# Shaping a minibinder against a Rap1a immunity protein domain

The target is a Rap1a immunity protein domain-containing protein from Alphaproteobacteria.

Target sequence: MILLAAAVLISPPGMIDDSDARRIHGFDPSPDCAEWTEARRRNGPRAGALEAWVSGVLAGYNLYHPNGHRDILRGTDLAGAYAWIDNRCLADPDEALPDITIDLIAEFQIRTR

Starting binder sequence: SSEEVKEKAEKLKSAAEEAFKKGDKFKALAAIFYQEFVLHLNRDKLSDEEYKNFIKEANDLAQKVINSS

This is the structural model for those sequences.
């Protein structure tokens, strides 16, 4: 039994769960590939946070990048994007997740011309 | 250039704030996380203080958006 329930129980309802909020705040330092791989393996709240960040970057790219209306995930889905990152992060655990995300975007731009 | 990076970051922050005011949490978070991505890509064009301030502001806004549900 994980002790995450104890941390949740001590947080006031009107205050956000600070553990989740601080993980989002944690872009200093940026998460690295070792952290991504471990989070994915555990498939807990940290995996959700890192996946949401990647998902948000891809959505923001679609919305705000000059490439306009192309869906960078066309022909695949978020699960495919996460699996791609999984493979890259296993090969280079010291890389920063945002740097792997650059490579993801570059690869998927080629696929979705 | 440093000024181009800061301008892009400010535009994404504004887009996030506008989306949040309209109740579009998904679009707000997308703008914020893309802003963090852009800031990371251009970290060498910013002082440590500038980078940390932009990231702190982005994280604070993301927390506010997440907490609004």
């Amino acid at each position: 039994m994980i002790l995450l329930a104890a941390a949740v129980l001590i947080s006031p309802p009107g205050m956000i769960d600070d553990s989740d909020a601080r993980r989002i705040h944690g872009f200093d330092p940026s998460p690295d590939c070792a952290e991504w791989t471990e989070a994915r393996r555990r498939n807990g709240p940290r995996a959700g946070a890192l996946e949401a960040w990647v998902s948000g970057v891809l959505a923001g790219y679609n919305l705000y990048h000059p490439n306009g209306h192309r869906d960078i995930l066309r022909g695949t889905d978020l699960a495919g994007a996460y699996a791609w990152i999984d493979n890259r992060c296993l090969a280079d655990p010291d890389e920063a997740l945002p740097d792997i995300t650059i490579d993801l975007i570059a690869e998927f731009q080629i696929r979705t011309r | 250039s440093s000024e181009e990076v800061k301008e892009k970051a400010e535009k994404l922050k504004s887009a996030a704030e506008e989306a949040f005011k309209k109740g579009d949490k998904f679009k707000a978070l997308a703008a914020i996380f893309y802003q963090e991505f852009v800031l990371h890509l251009n970290r060498d064009k910013l002082s440590d203080e500038e980078y940390k301030n932009f990231i702190k502001e982005a994280n604070d806004l993301a927390q506010k958006v997440i907490n609004s549900s």

All structures here are computed, and the effect of each mutation is inferred from those predictions rather than measured.

## The middle of the binder's helix 2

What happens with A31->G?

The design is predicted to bind much worse than the reference, meaning the best design so far, which here is the starting binder. A31 rests against the target's Y64, and with glycine the binder can no longer be placed reliably. Glycine removes the methyl group that meets the ring and also makes a helix more flexible, so both contact and shape may suffer.

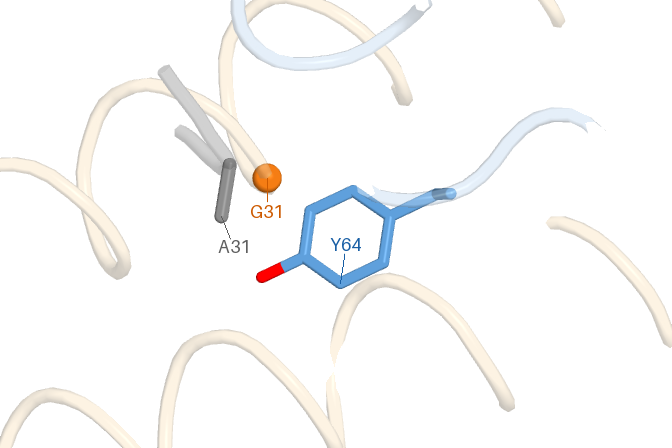
A31->G beside the target's Y64, with the old side chain in gray, the new one in orange and target residues in blue. Here and below, any dashes link polar atoms that lie close in one sampled model; the text follows the consensus of the predictions, so the two can differ.

How does Y34->H fare?

Predicted binding is far worse. The binder's Y34 lies across the target's G60, Y61 and Y64, while the histidine design has no dependable docking position. Glycine leaves an open patch on a helix that a flat ring can cover, and the smaller, more polar histidine probably covers it less well.

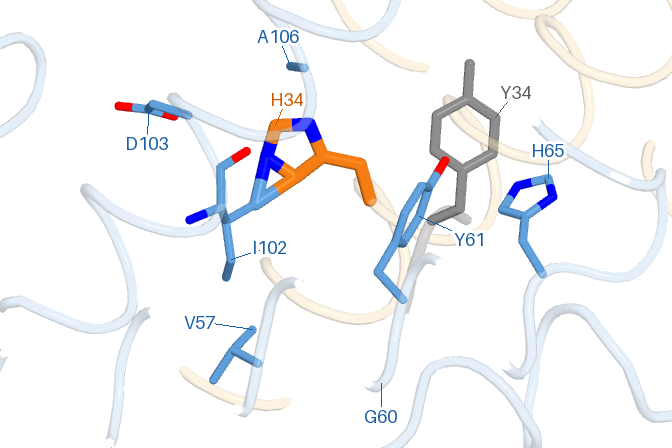
Y34->H near the target's V57, G60, Y61 and H65.

What does F33->L + K56->M do?

This pair is also predicted to bind much worse, and its placement is uncertain. The binder's F33 fits among the target's I24, A52, W53 and G56, whereas K56, on helix 3, has no lasting contact with the target. Losing the broad phenyl ring is the likelier cause, although neither mutation is tried alone.

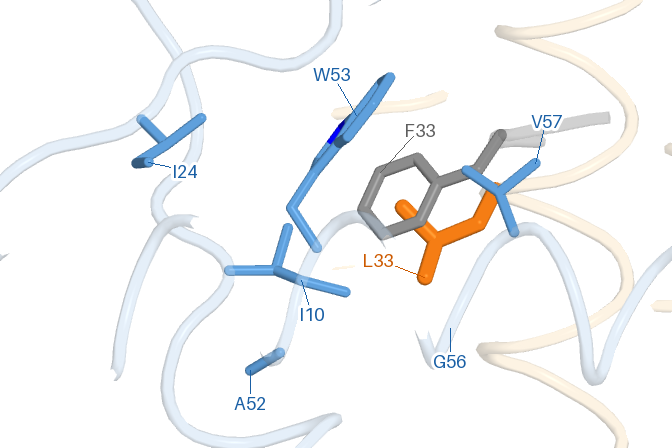
F33->L among the target's I24, A52, W53 and G56.

## Along helix 2 and its flanks

What comes of H40->I + I66->M?

The design is predicted to bind worse. H40, on the binder's helix 2, touches the target's P98 and D99 and forms a hydrogen bond with D99. Isoleucine keeps P98 and reaches the target's F27, but cannot make that bond.

On helix 3, M66 gives up the contact I66 has with the target's I24 and only grazes I10 and S11. The binder's E36 and I55 also lose touch with F27. The missing hydrogen bond is one plausible cost among several.

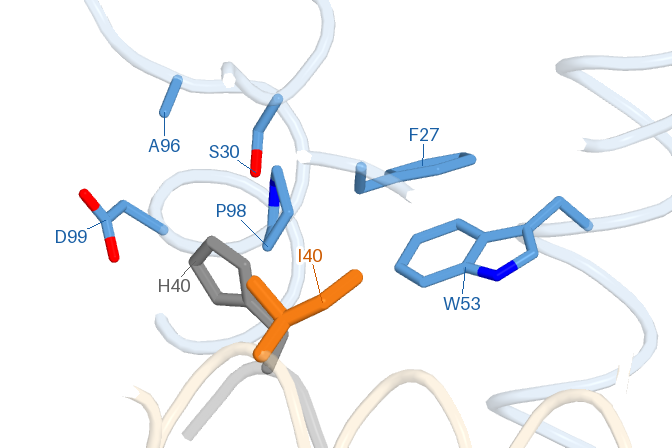
H40->I near the target's F27, P98 and D99.

What is the effect of A30->S + Y34->W?

It is predicted to bind far worse. The binder's A30 sits against the target's A59, while the more polar serine only brushes that residue and its neighbours. W34 keeps the target's G60, Y61 and Y64 and adds V57 and H65, but the binder's A15 comes away from Y64.

A larger ring can evidently touch more of the target without giving a better design. It may disturb the fit around it, though serine could be responsible too.

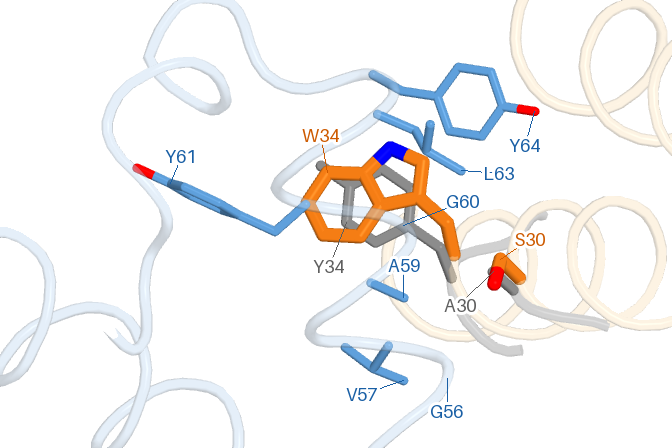
A30->S + Y34->W along the target's stretch from G56 to Y64.

How about F26->R + A30->F?

The prediction is for much worse binding, with no trustworthy model of the complex. Both original residues lie on helix 2 and touch the target's A59. A phenyl ring may be too large for the space A30 occupies, and arginine brings a charge to a nonpolar spot. The two effects cannot be separated here.

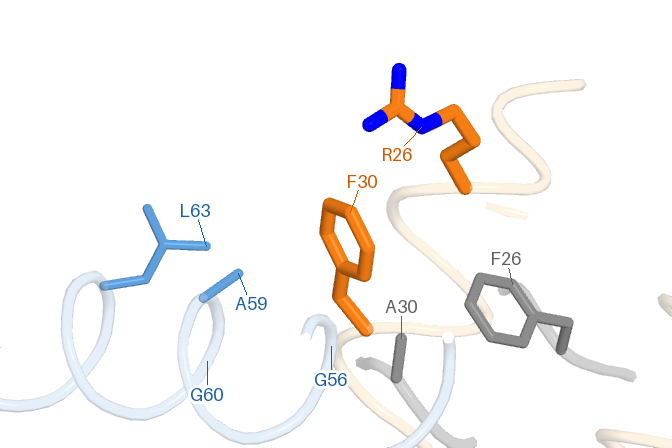
F26->R + A30->F near the target's G56, A59, G60 and L63.

What does F26->T do on its own?

This design is predicted to bind better and becomes the reference. Threonine gives up the contact with the target's A59 and makes no consistent replacement, while the binder's I66 picks up the target's I16. The phenyl ring at 26 therefore appears dispensable. A smaller residue may let the helix settle more comfortably, but the contacts give no clear reason for the gain.

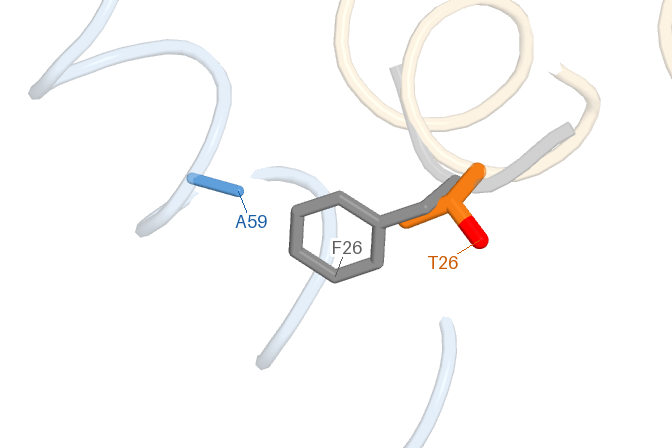
F26->T beside the target's A59.

## Beside the target's H25 loop and D99

What follows from E36->Q + L41->Q?

Predicted binding is better, and both helix 2 mutations are carried forward. Like glutamate, Q36 lies against the target's F27 and forms a hydrogen bond with W53, but it adds another with the backbone of H25. An amide can donate as well as accept hydrogen bonds, which may suit this spot between a tryptophan and a loop.

Q41 keeps the contact L41 has with the target's I102. The binder's F33 gains the target's H25 and V57, while I66 loses I16. The new hydrogen bond is an appealing explanation, but neither glutamine is tested separately.

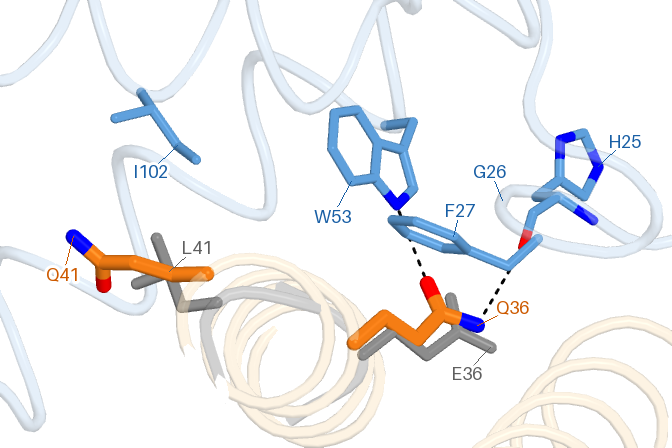
E36->Q + L41->Q with the target's H25, F27, W53 and I102.

How does R43->D turn out?

It is predicted to bind worse. In the reference, R43 on helix 2 forms a salt bridge with the target's D99, and aspartate has no persistent contact with the target. Replacing a long positive side chain with a short negative one removes that attraction, which probably accounts for the decline.

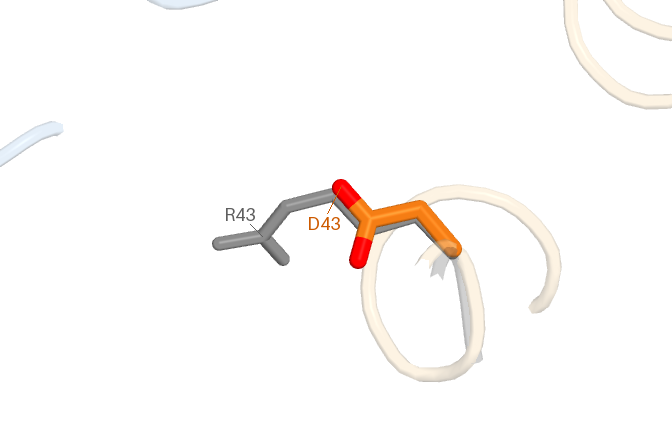
R43->D, with the earlier binder overlaid on the new pose and no target residue close enough to draw.

What about I66->E?

The design is predicted to bind about as well as the reference, which stays in place. Near the end of helix 3, isoleucine and glutamate both lie against the target's H25. Since a charged side chain does as well as a hydrophobic one, this position seems to be at a tolerant edge of the interface.

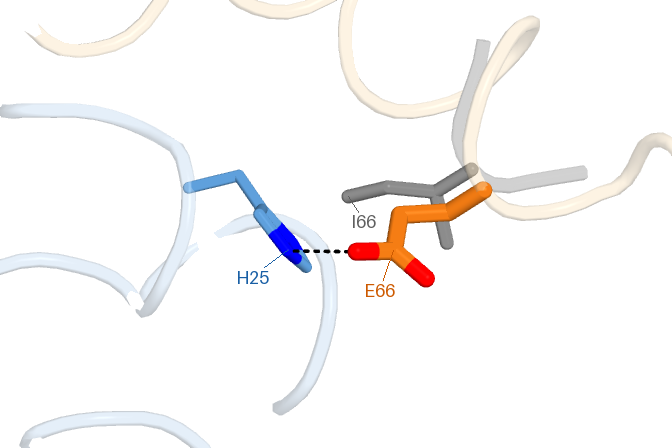
I66->E beside the target's H25.

And what about Q35->L + I66->E?

Together they are predicted to bind better, giving a new reference. Position 35, on helix 2, has no regular contact with the target as either glutamine or leucine. E66 now only skims the target's R22, I24 and H25.

Because I66->E alone makes little difference, the gain points to L35, by itself or in combination with E66. Leucine favors helices and might steady the binder's own fold, but the target contacts do not explain the result.

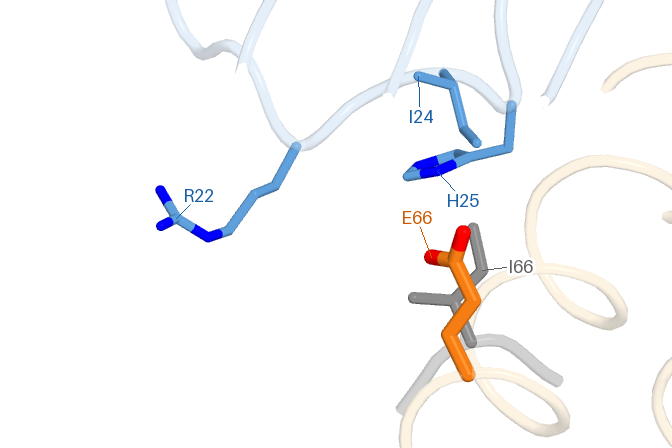
I66->E near the target's R22, I24 and H25.

## The aromatic contacts and helix 1

What results from F33->I + F37->H?

The design is predicted to bind far worse, and no reliable arrangement of the two proteins emerges. In the reference, F33 meets the target's I24, A52, W53 and G56, and F37, a helical turn away, nestles among W53, V57, T101, I102 and I105.

Both rings thus flank the same tryptophan on a largely nonpolar surface. Isoleucine lacks the flat face of phenylalanine and histidine is more polar, so either could spoil the fit.

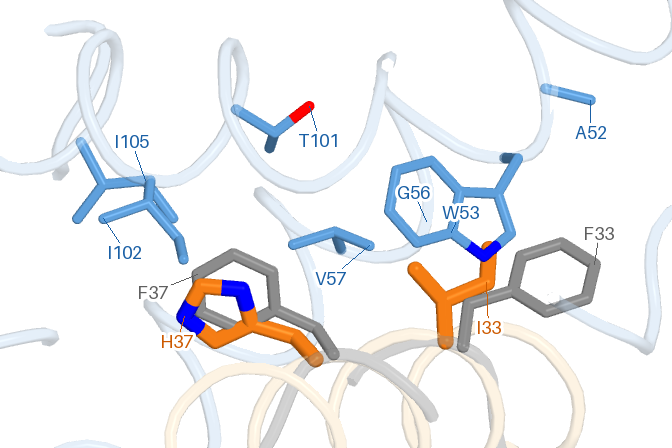
F33->I + F37->H, overlaid on the earlier design's pose, near the target's W53, V57, I102 and I105.

What happens with A15->V?

Predicted binding becomes much worse. At this helix 1 position, valine still touches the target's Y64 as alanine does, but the binder's A31 loses its own contact with that ring. The extra bulk seems to crowd a site that helices 1 and 2 share. Valine is also less suited to a helix than alanine, which may add to the cost.

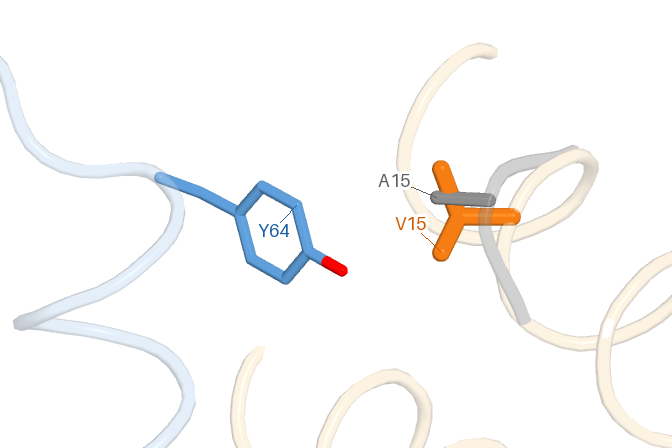
A15->V beside the target's Y64.

How does K27->Y + F37->Y do?

It is predicted to bind far worse, leaving the binder's position in doubt. K27, on helix 2, only lightly touches the target's L63 and Y64, while F37 is surrounded by mostly nonpolar target residues. Tyrosine at 37 adds a hydroxyl that may lack room or a partner there. The new ring at 27 could also interfere, so the hydroxyl cannot take all the blame.

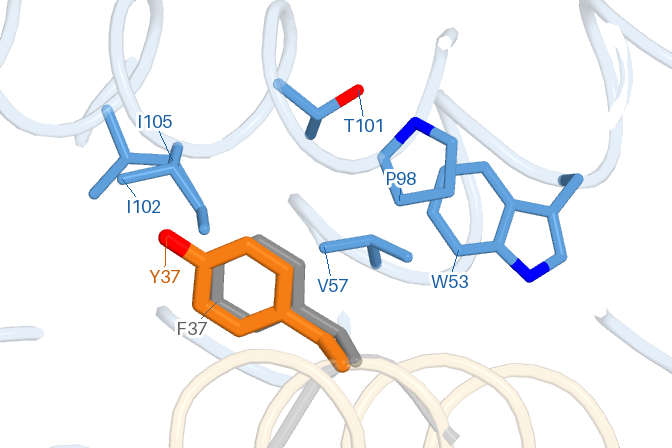
F37->Y, overlaid on the earlier design's pose, among the target's W53, V57, T101, I102 and I105.

What is the outcome of F33->A + Q36->R?

Much worse binding is predicted, again without a credible docked structure. Alanine removes the ring that fills the space by the target's A52, W53 and G56. Arginine is longer than glutamine and its side chain cannot accept hydrogen bonds, so it is unlikely to reproduce the links Q36 makes with the target's H25 backbone and W53. Either loss could matter.

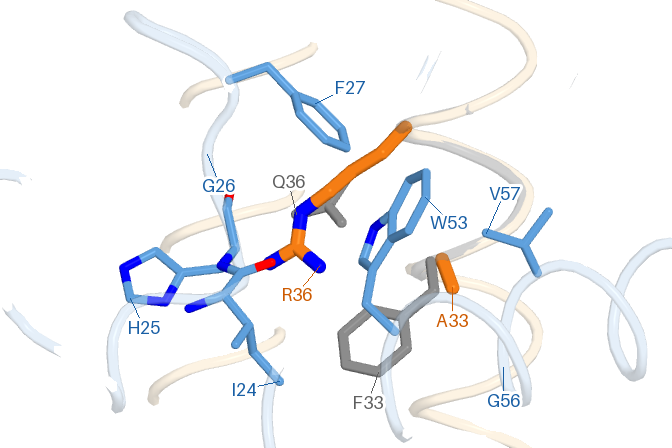
F33->A + Q36->R, overlaid on the earlier design's pose, near the target's I24, H25, F27 and W53.

What does F37->K + H40->K bring?

The design is predicted to bind far worse, and it docks in a different way. K37 leaves the nonpolar pocket that holds F37, forming salt bridges with the target's E95 and D103 while lying near the like-charged R88. K40 keeps neither the contact H40 has with the target's P98 nor its hydrogen bond with D99.

The new salt bridges belong to another arrangement, and they apparently do not make up for the original contacts.

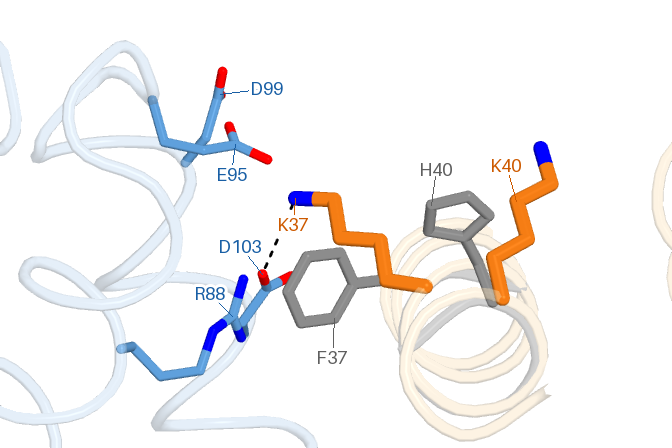
F37->K + H40->K, with the earlier binder overlaid on the new pose, near the target's R88, E95, D99 and D103.

How does L12->Q + Y34->W compare?

It too is predicted to bind much worse, and the binder shifts on the target. L12, on helix 1, leans against the target's Y64, a contact that the polar glutamine does not hold. W34 touches the target's V57 and Y61 but no longer G60 or Y64.

The disruption spreads along helix 2, where A30, F33 and F37 lose the target's A59, A52 and W53, respectively. Both designs containing W34 fare badly, which suggests the ring is too large, though each carries a second mutation.

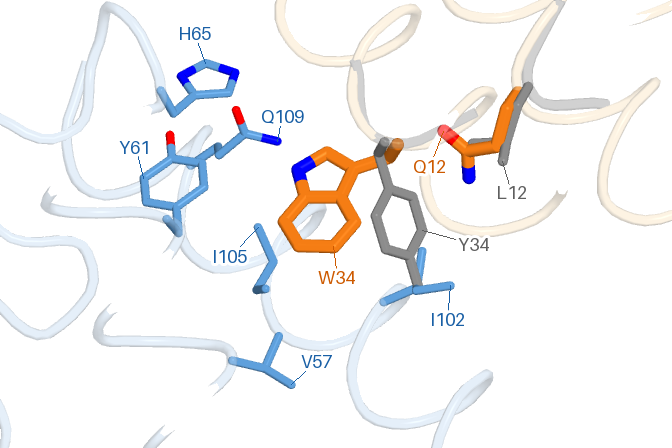
L12->Q + Y34->W, with the earlier binder overlaid on the new pose, near the target's V57, Y61 and H65.

## Helix 3 and the edges of the interface

What do L35->M + N59->S change?

Predicted binding is essentially unchanged, and the reference is kept. Like leucine, M35 makes no sustained contact with the target. On helix 3, S59 grazes the target's H25 just as asparagine does. Both swaps keep the general character of a peripheral side chain, which may be why they are tolerated.

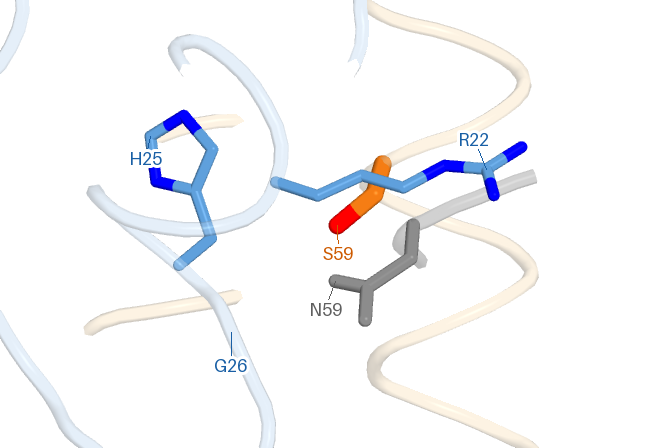
N59->S near the target's R22, H25 and G26.

What comes of L12->I + E66->A?

The design is predicted to bind far worse. I12 does not hold the contact L12 has with the target's Y64. A66 faintly touches the target's L9 in place of the R22, I24 and H25 skimmed by glutamate, and the binder's K27 gains contact with the target's L63.

Isoleucine is the same size as leucine but branches closer to the backbone, so shape may matter at 12. Position 66 tolerates the earlier swap to glutamate, making I12 the stronger suspect, though it is not isolated.

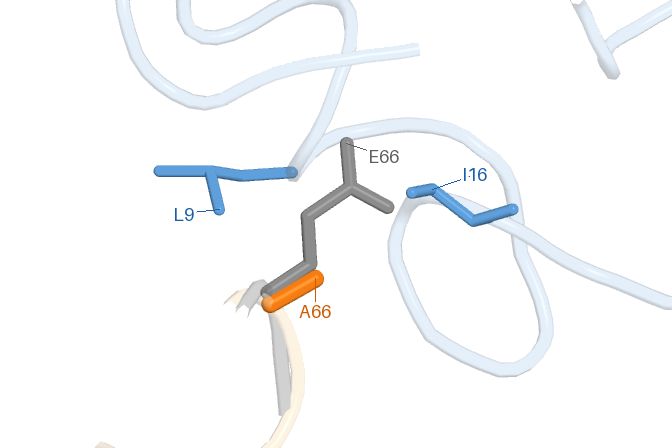
E66->A, with the earlier binder overlaid on the new pose, near the target's L9 and I16.

## What this target wants from a binder

The best design overall carries F26->T + Q35->L + E36->Q + L41->Q + I66->E. It is predicted to bind much better than the starting binder, and its interface is modelled with confidence.

Final binder sequence: SSEEVKEKAEKLKSAAEEAFKKGDKTKALAAIFYLQFVLHQNRDKLSDEEYKNFIKEANDLAQKVENSS

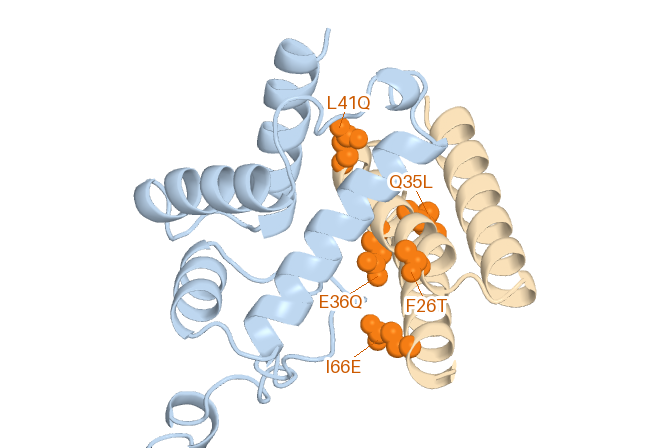
The final complex, with the target in pale blue, the binder in pale orange and side chains that differ from the start as orange spheres.

The predictions favor an interface carried by three rings on the binder's helix 2. F33 covers the target's A52, W53 and G56, Y34 spans G60, Y61 and Y64, and F37 fills the pocket lined by W53, V57, T101, I102 and I105. Every design that replaces one of them is predicted to bind much worse, even with another aromatic residue, although only Y34->H is tested alone.

Around the rings, the predictions favor small, closely fitting nonpolar side chains. The binder's A15 and A31 join L12 against the target's Y64, and A30 meets A59. Both added bulk at 15 and glycine at 31 are costly.

At the rim, the favored design has polar partners for the target: Q36 for the H25 backbone and W53, and H40 for D99. Arginine does better than aspartate at 43, within reach of the same acid. There is more freedom at binder positions 26, 35, 41, 59 and 66, with threonine preferred to phenylalanine at 26 and a nonpolar residue apparently useful at 35.

The predictions argue against putting charge into the nonpolar pocket, crowding the target's Y64, or giving up the fit of the three rings in exchange for new contacts elsewhere.